Variants of a minibinder against a bacterial lactoylglutathione lyase-like lyase

Target sequence: MQILKVLIRVYVSPAELDDAIAFYENLFAEKCWLWFEYSETGLELAAVGSILLIAGSAETLYPLKNTQATFLVDSLHDFREILTQQGAVILAELKPVTTGINMRALHPDGTIIEYIEFP

Starting binder, 81 residues: GEPVRITASLRELADAEDPRAAADAFAEDVHRRLAKVNPNVDETFLRTFKGMLYELLDNFEEYVNDPQFFLDFAILMIAYQ

Backbone model:
């Protein structure tokens, strides 16, 4: 049972995205390697080092902004069990096809983290 | 280097003459482009991506204006790095 990667979510407006990318590229000394857009909502994502930049309108970002980070893990099942034993609350899962791709957990300290299984 | 740039439109896929064939073509293009920069992007990624697109198409009205699934999908692409 391991946390493989931690991605810190940074929420910005679409107009701020290019400047934010440049800022984190300089800070991490790494280039942005993936840019993704979902056309219907205008959501944009860019990855720089351990930073996940999430750009959108206030309306698009509103349901997302309470999640502070994404942890990539080796076993969602194992983390669900240990989190529950440690007093976290498992929130709703997004499961369009298969159970267990992701979950969100409310940690005992009030932090909300998304957990995504990486095979 | 220039990032891999991916634009997804569920409506564009749903409006195609054969939406599942359009989803297959989109997924195969994404896989091809990511695999050039990350050899860990394999056939399992491609099968997972296609399955997710089929579910989105089958439930178009539920997902078309909700970015959460596509956010998680983009994060999975990051995870293969």
């Amino acid at each position: 049972m391991q946390i493989l990667k931690v991605l810190i979510r940074v929420y910005v407006s679409p107009a701020e995205l290019d400047d934010a990318i440049a800022f984190y590229e300089n800070l991490f000394a790494e280039k942005c390697w993936l840019w993704f857009e979902y056309s219907e909502t205008g959501l944009e994502l860019a990855a720089v080092g351990s930073i996940l930049l999430i750009a959108g309108s206030a309306e698009t970002l509103y349901p997302l902004k309470n999640t502070q980070a994404t942890f990539l893990v080796d076993s969602l099942h194992d983390f669900r069990e240990i989190l529950t034993q440690q007093g976290a609350v498992i929130l709703a899962e997004l499961k369009p096809v298969t159970t267990g791709i992701n979950m969100r957990a409310l940690h005992p300290d009030g932090t909300i983290i998304e957990y995504i299984e990486f095979p | 280097g220039e990032p891999v740039r991916i634009t997804a439109s569920l409506r564009e896929l749903a409006d195609a003459e054969d939406p599942r064939a359009a989803a297959d073509a989109f997924a195969e293009d994404v896989h091809r482009r990511l695999a050039k920069v990350n050899p860990n992007v394999d056939e399992t990624f491609l099968r997972t991506f296609k399955g997710m697109l089929y579910e989105l198409l089958d439930n178009f009205e539920e997902y078309v204006n909700d970015p959460q699934f596509f956010l998680d999908f983009a994060i999975l692409m990051i995870a293969y790095q």

The site had two parts. Binder residues 4 to 11 ran along the target stretch from W33 to E40, pairing backbones with its strand and hydrogen bonding to E40. The binder's last helix, residues 67 to 80, lay across a largely hydrophobic surface that included target F36, Y38, L45, L52 and I116. All contacts and outcomes here were computed from predicted structures by scoring the interface, and none was measured. The starting binder served as the first lead.

1. Changing R to L at position 5 gave a mutant that scored far below the starting binder. Both side chains rested against target W35 from this loop position, and nearby binder P3 lost its contact with target L34. That small difference did not explain so large a drop, though a positive charge may suit the neighbourhood of the acidic target E37.

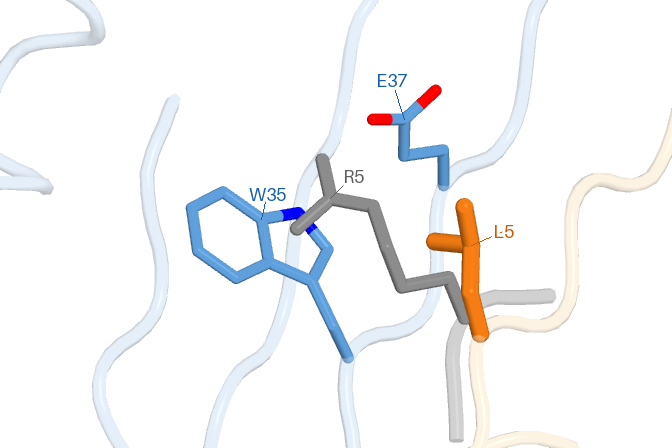
R to L at position 5, with the old side chain in gray, the new one in orange, and target W35 and E37 in blue. Here and below, any dashes link polar atoms that lie close in one sampled model; only those that persist from model to model count as bonds in the text.

2. With S to H at position 9, the mutant scored below the current lead. The loop serine had hydrogen bonded to target E40, whereas histidine bonded to and leaned on target S39. Farther away, binder V4, F70 and L76 lost hydrophobic contacts. A small hydroxyl probably fitted beside the E40 carboxylate better than a ring did.

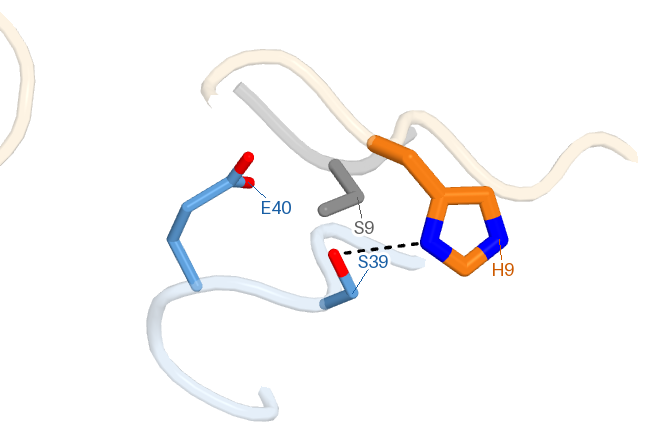
S to H at position 9, beside target S39 and E40.

3. This mutant combined I to L at position 6, R to K at position 11, E to T at position 12 and G to V at position 51, and it scored below the current lead. Binder L6 kept the strand pairing with target W35 and E37, and K11 kept the backbone hydrogen bond to target E40. Positions 12 and 51 had little or no contact before or after. Binder M52 came away from target I101, but no single change could be blamed.

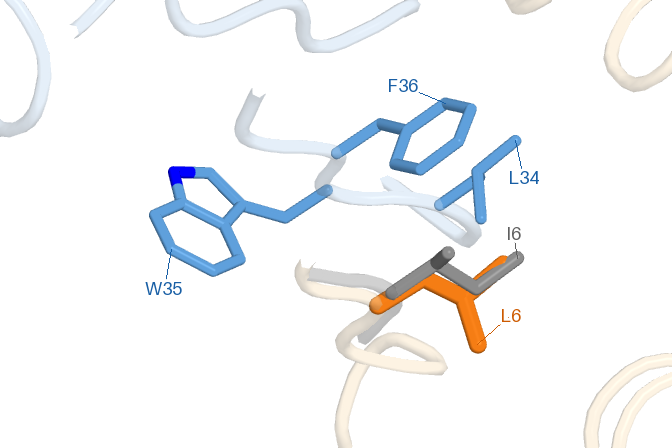
I to L at position 6, with target L34, W35 and F36.

4. L to G at position 56 scored above the current lead and was carried forward. Neither residue made a lasting contact with the target from this spot in the third helix, so the effect was presumably indirect. Removing the side chain may have let the last helix settle differently: binder L71 traded target L64 for L52, and binder I75 and L76 reached target F118. Meanwhile, binder V4 and A74 stopped packing against target L34 and F36, respectively.

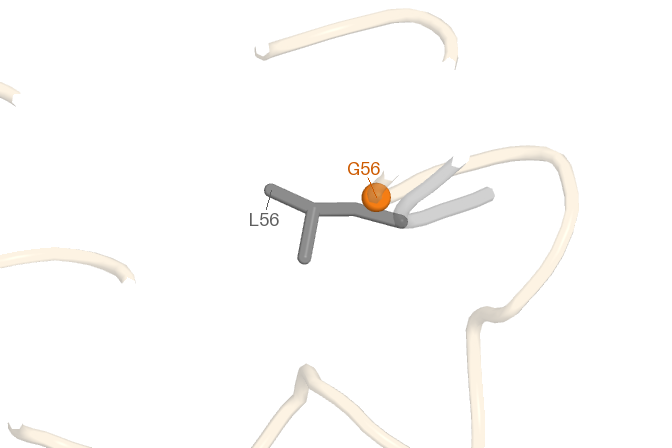
L to G at position 56, with no target residue near enough to draw.

5. Together, V to L at position 64, P to V at position 67, Q to Y at position 68 and L to S at position 76 scored below the current lead. Binder L64 behaved like the valine, and V67 touched target T41 in place of T60. Binder Y68 gave up glutamine's hydrogen bond to target E114 for bonds to R104 and the P63 backbone. Serine at 76 only grazed target F118, and binder L71 left target L52 and I54. Lost hydrophobic packing along the last helix may have outweighed the new polar contacts.

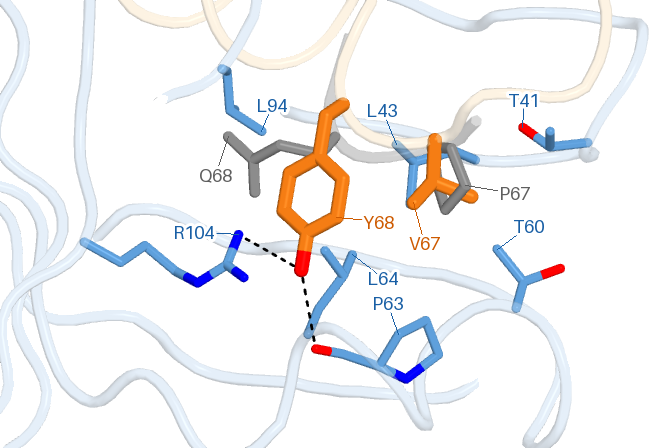
Q to Y at position 68 and P to V at position 67, among target T41, T60, P63, L64, L94 and R104.

6. A mutant carrying T to R at position 7, M to Q at position 52, V to N at position 64 and F to V at position 70 scored below the current lead. Binder R7 formed a salt bridge with target E37, and N64 added a hydrogen bond to target Y38 while leaving E40. Binder Q52 barely reached target T99, where methionine had packed, and V70 exchanged target F36 for L43. The backbone bond from binder L10 to target E40 also disappeared. These effects could not be separated here.

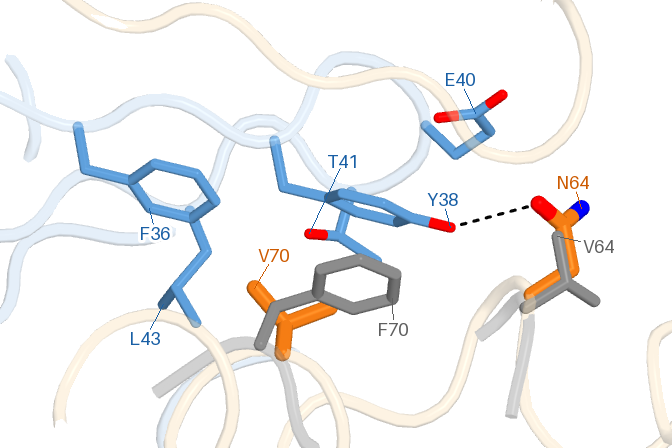
F to V at position 70 and V to N at position 64, near target F36, Y38, E40, T41 and L43.

7. Made alone, V to N at position 64 also scored below the current lead. In the fourth helix, asparagine kept the backbone hydrogen bond to target Y38 and added another, but lost valine's packing against target E40. Binder R11 stopped packing there too, and binder L71 and I75 left target L52 and F118. The added bond apparently did not repay the lost packing.

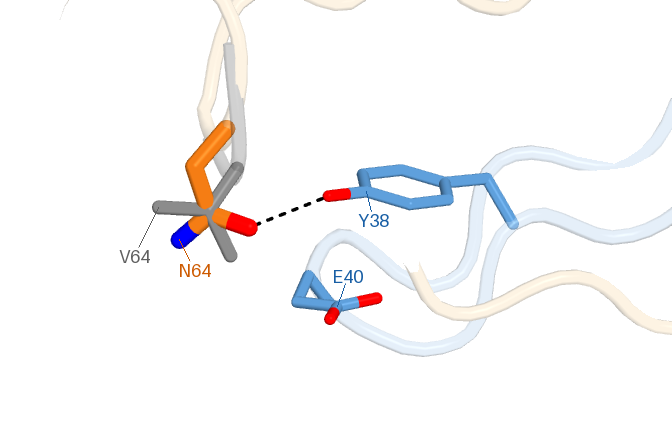
V to N at position 64, with target Y38 and E40.

8. The single change I to L at position 6 scored below the current lead. Leucine preserved the strand's backbone bonds and its contact with target F36, and additionally touched target L34. In the last helix, however, binder L71, F73 and I75 lost target L52, F36 and F118, respectively. Beta-branched isoleucine generally suits strands better than leucine, which could bear on both this result and mutant 3.

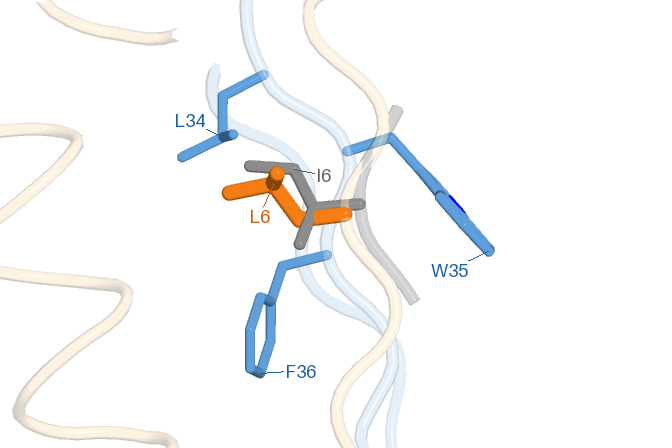
I to L at position 6, alongside target L34, W35 and F36.

9. The combination of V to K at position 4, F to G at position 70, F to L at position 73 and Q to H at position 81 scored above the current lead and replaced it. Locally, contacts were mostly lost. Binder K4 lacked valine's backbone bonds to target W33 and W35, and G70 only brushed target F36 and Y38. Binder H81 stayed against target W33 without glutamine's hydrogen bonds, while L73 still covered target F36. Elsewhere, binder R5 gained a salt bridge to target E44, Y63 a backbone bond to target Y38, and P67 a contact with target T41. Smaller helix side chains may have allowed this reseating, but no change was tested alone.

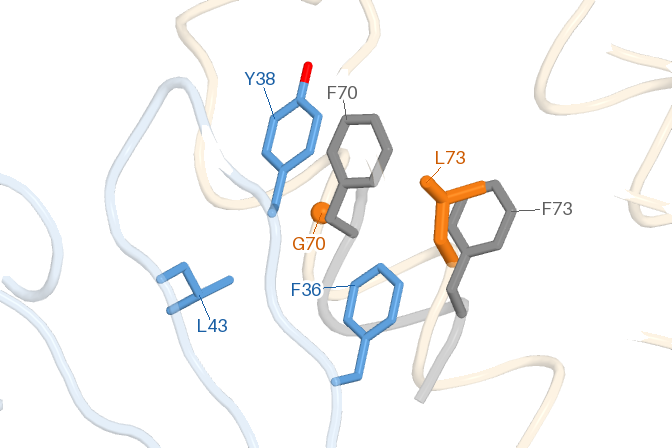
F to G at position 70 and F to L at position 73, with target F36, Y38 and L43.

10. With A to N at position 8, S to M at position 9, G to A at position 70 and L to W at position 71, the mutant scored far below the current lead. The helix gained contacts: A70 met target Y38 and L43, and W71 extended to target R9, L52 and I54 and hydrogen bonded to E114. Binder N8 kept the strand pairing, but M9 lost serine's bond to target E40, and T7 let go of target E37. Either these polar losses or the bulk of tryptophan could have been responsible.

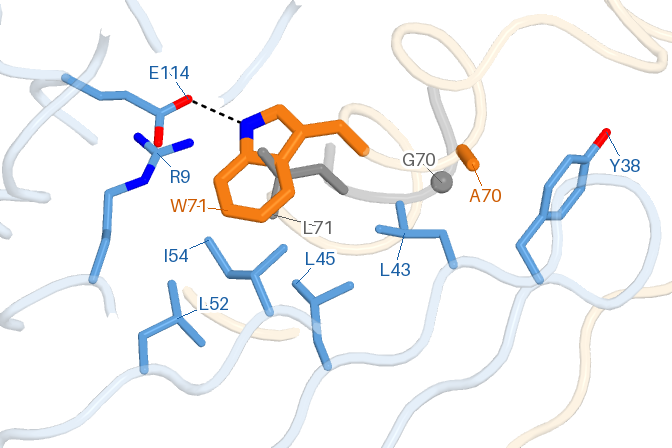
L to W at position 71 and G to A at position 70, among target R9, Y38, L43, L45, L52, I54 and E114.

11. L to W at position 10 scored far below the current lead. From the first helix, tryptophan retained the packing against target Y38 and the backbone bond to E40, and added a hydrogen bond to Y38. Binder F69 lost its contact with that tyrosine. The contacts hardly accounted for the size of the drop, although the larger ring may have crowded the binder's own fold.

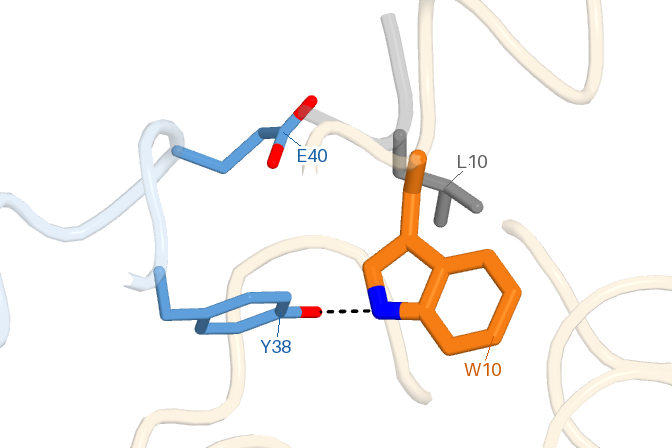
L to W at position 10, next to target Y38 and E40.

12. Changing A to F at position 74 left the score about level with the current lead, and the change was not kept. Alanine had touched target F36 and L45 from the last helix, and phenylalanine also reached L34, A46, A47 and L52. Binder I78 in turn lost target L34 and L52, suggesting that the ring largely took over surface that was already covered.

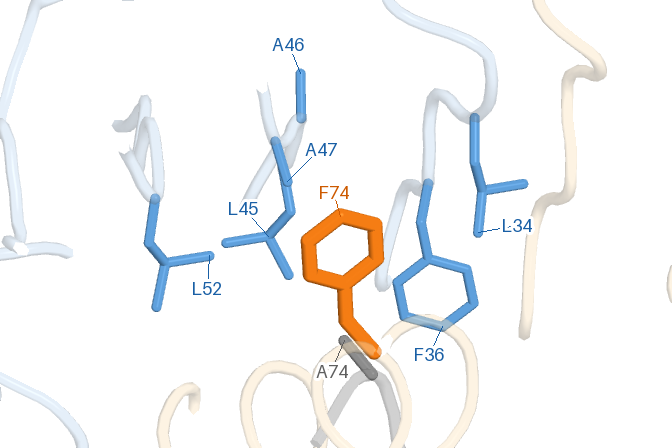
A to F at position 74, with target L34, F36, L45, A46, A47 and L52.

13. The mutant with L to W at position 73 scored far below the current lead. Tryptophan kept this helix position against target F36 and added Y38, while binder T7 lost its hydrogen bond to target E37. Since both phenylalanine and leucine had served here in leads, the indole may have been too large to sit beside the paired strands.

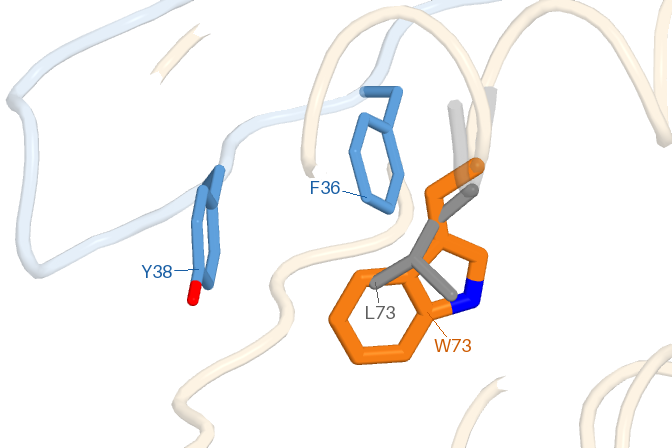
L to W at position 73, beside target F36 and Y38.

14. Combining P to F at position 3, R to H at position 5, L to Y at position 10 and Y to G at position 63 put the score far below the current lead. Binder F3 lost proline's packing against target C32 and W33, and H5 stayed on target W35 without arginine's salt bridges to E37 and E44. Binder Y10 kept leucine's contacts, whereas G63 gave up target Y38 and K95. Hydrogen bonds from binder T7 and S9 vanished too, so the damage was plausibly shared.

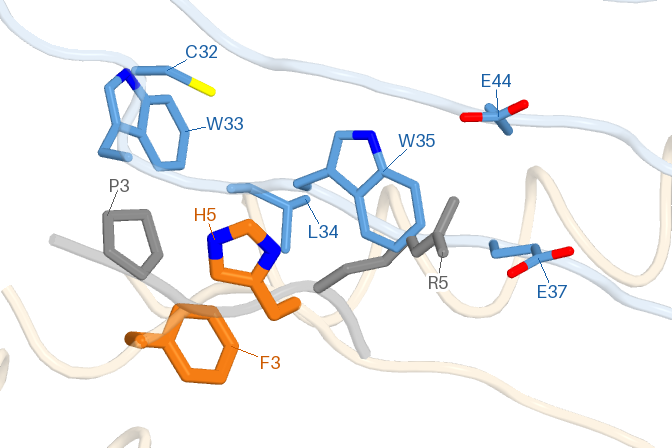
R to H at position 5 and P to F at position 3, near target C32, W33, L34, W35, E37 and E44.

15. S to T at position 9, L to V at position 10, R to L at position 11 and D to G at position 66 together scored far below the current lead. The mutant could not be placed reliably on the target, so its contacts were unknown. In the lead, binder residues 9 to 11 had hydrogen bonded to target E40, and D66 had formed a salt bridge with target K95. Disturbing both regions may have removed too much support.

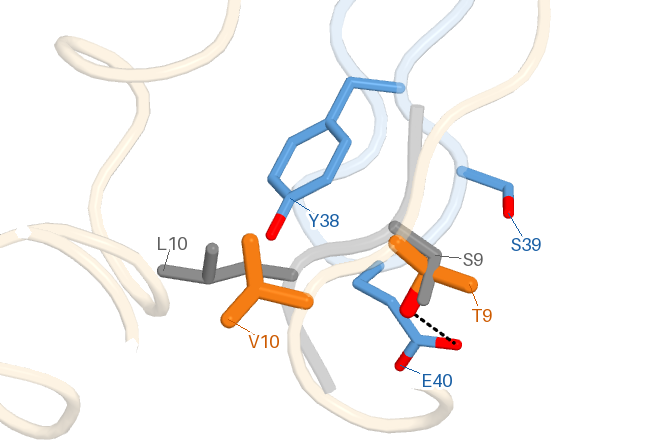
L to V at position 10 and S to T at position 9, with target Y38, S39 and E40.

16. After R to D at position 5, the mutant scored far below the current lead, and its predicted placement was too uncertain to interpret. Arginine had lain against target W35 and paired with E37 and E44. Aspartate would be expected to repel those glutamates, and a need for a long, positive side chain also fitted mutants 1 and 14.

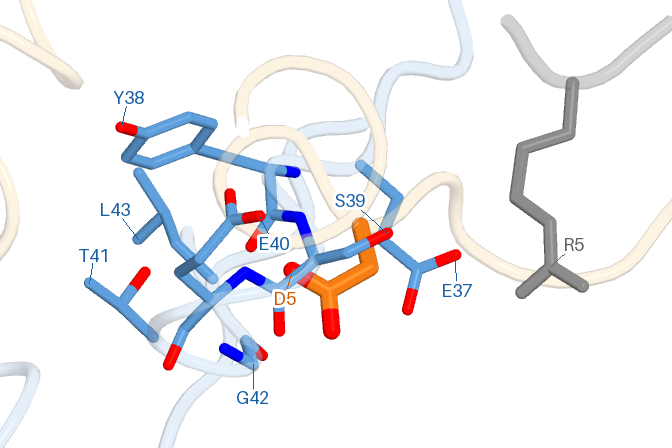
R to D at position 5, laid onto the current lead's pose, with target residues E37 to L43.

The best design was mutant 9, which scored far above the start and had a confidently predicted interface. It carried V to K at position 4, L to G at position 56, F to G at position 70, F to L at position 73 and Q to H at position 81.

Final sequence: GEPKRITASLRELADAEDPRAAADAFAEDVHRRLAKVNPNVDETFLRTFKGMLYEGLDNFEEYVNDPQFGLDLAILMIAYH

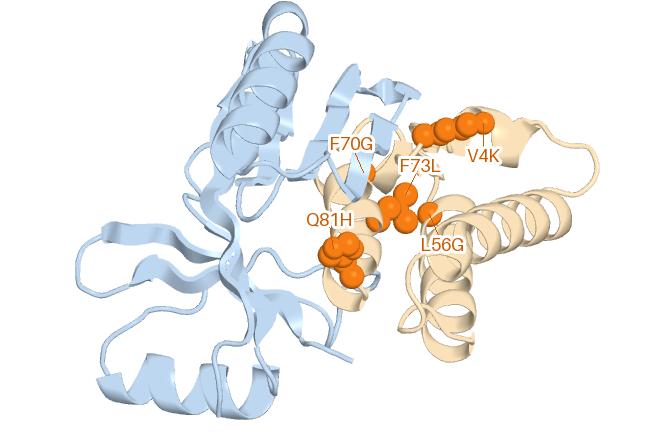
The final complex, with the target in pale blue, the binder in pale orange and the side chains that differ from the start as orange spheres.

The predictions favored a binder that paired a short strand with target W35 to S39 and met the surrounding glutamates with suitable partners. That meant arginine at binder position 5 for target E37 and E44, isoleucine at 6 against target F36, and small hydroxyl side chains at 7 and 9 for target E37 and E40. Near target Y38 and E40, they favored moderately sized aliphatic residues, leucine at binder position 10 and valine at 64.

In the last helix, binder L71, L73, A74, I75, M77 and I78 carried the hydrophobic interface, with phenylalanine tolerated at 74 for no gain. Glycine was favored at 56, away from the target, while glycine at 70 was supported only in combination. The predictions argued against losing the positive charge at 5, placing larger residues at 9, or putting tryptophan at 10 or 73. Added contacts tended not to help when they came at the cost of hydrogen bonds to target E37 and E40.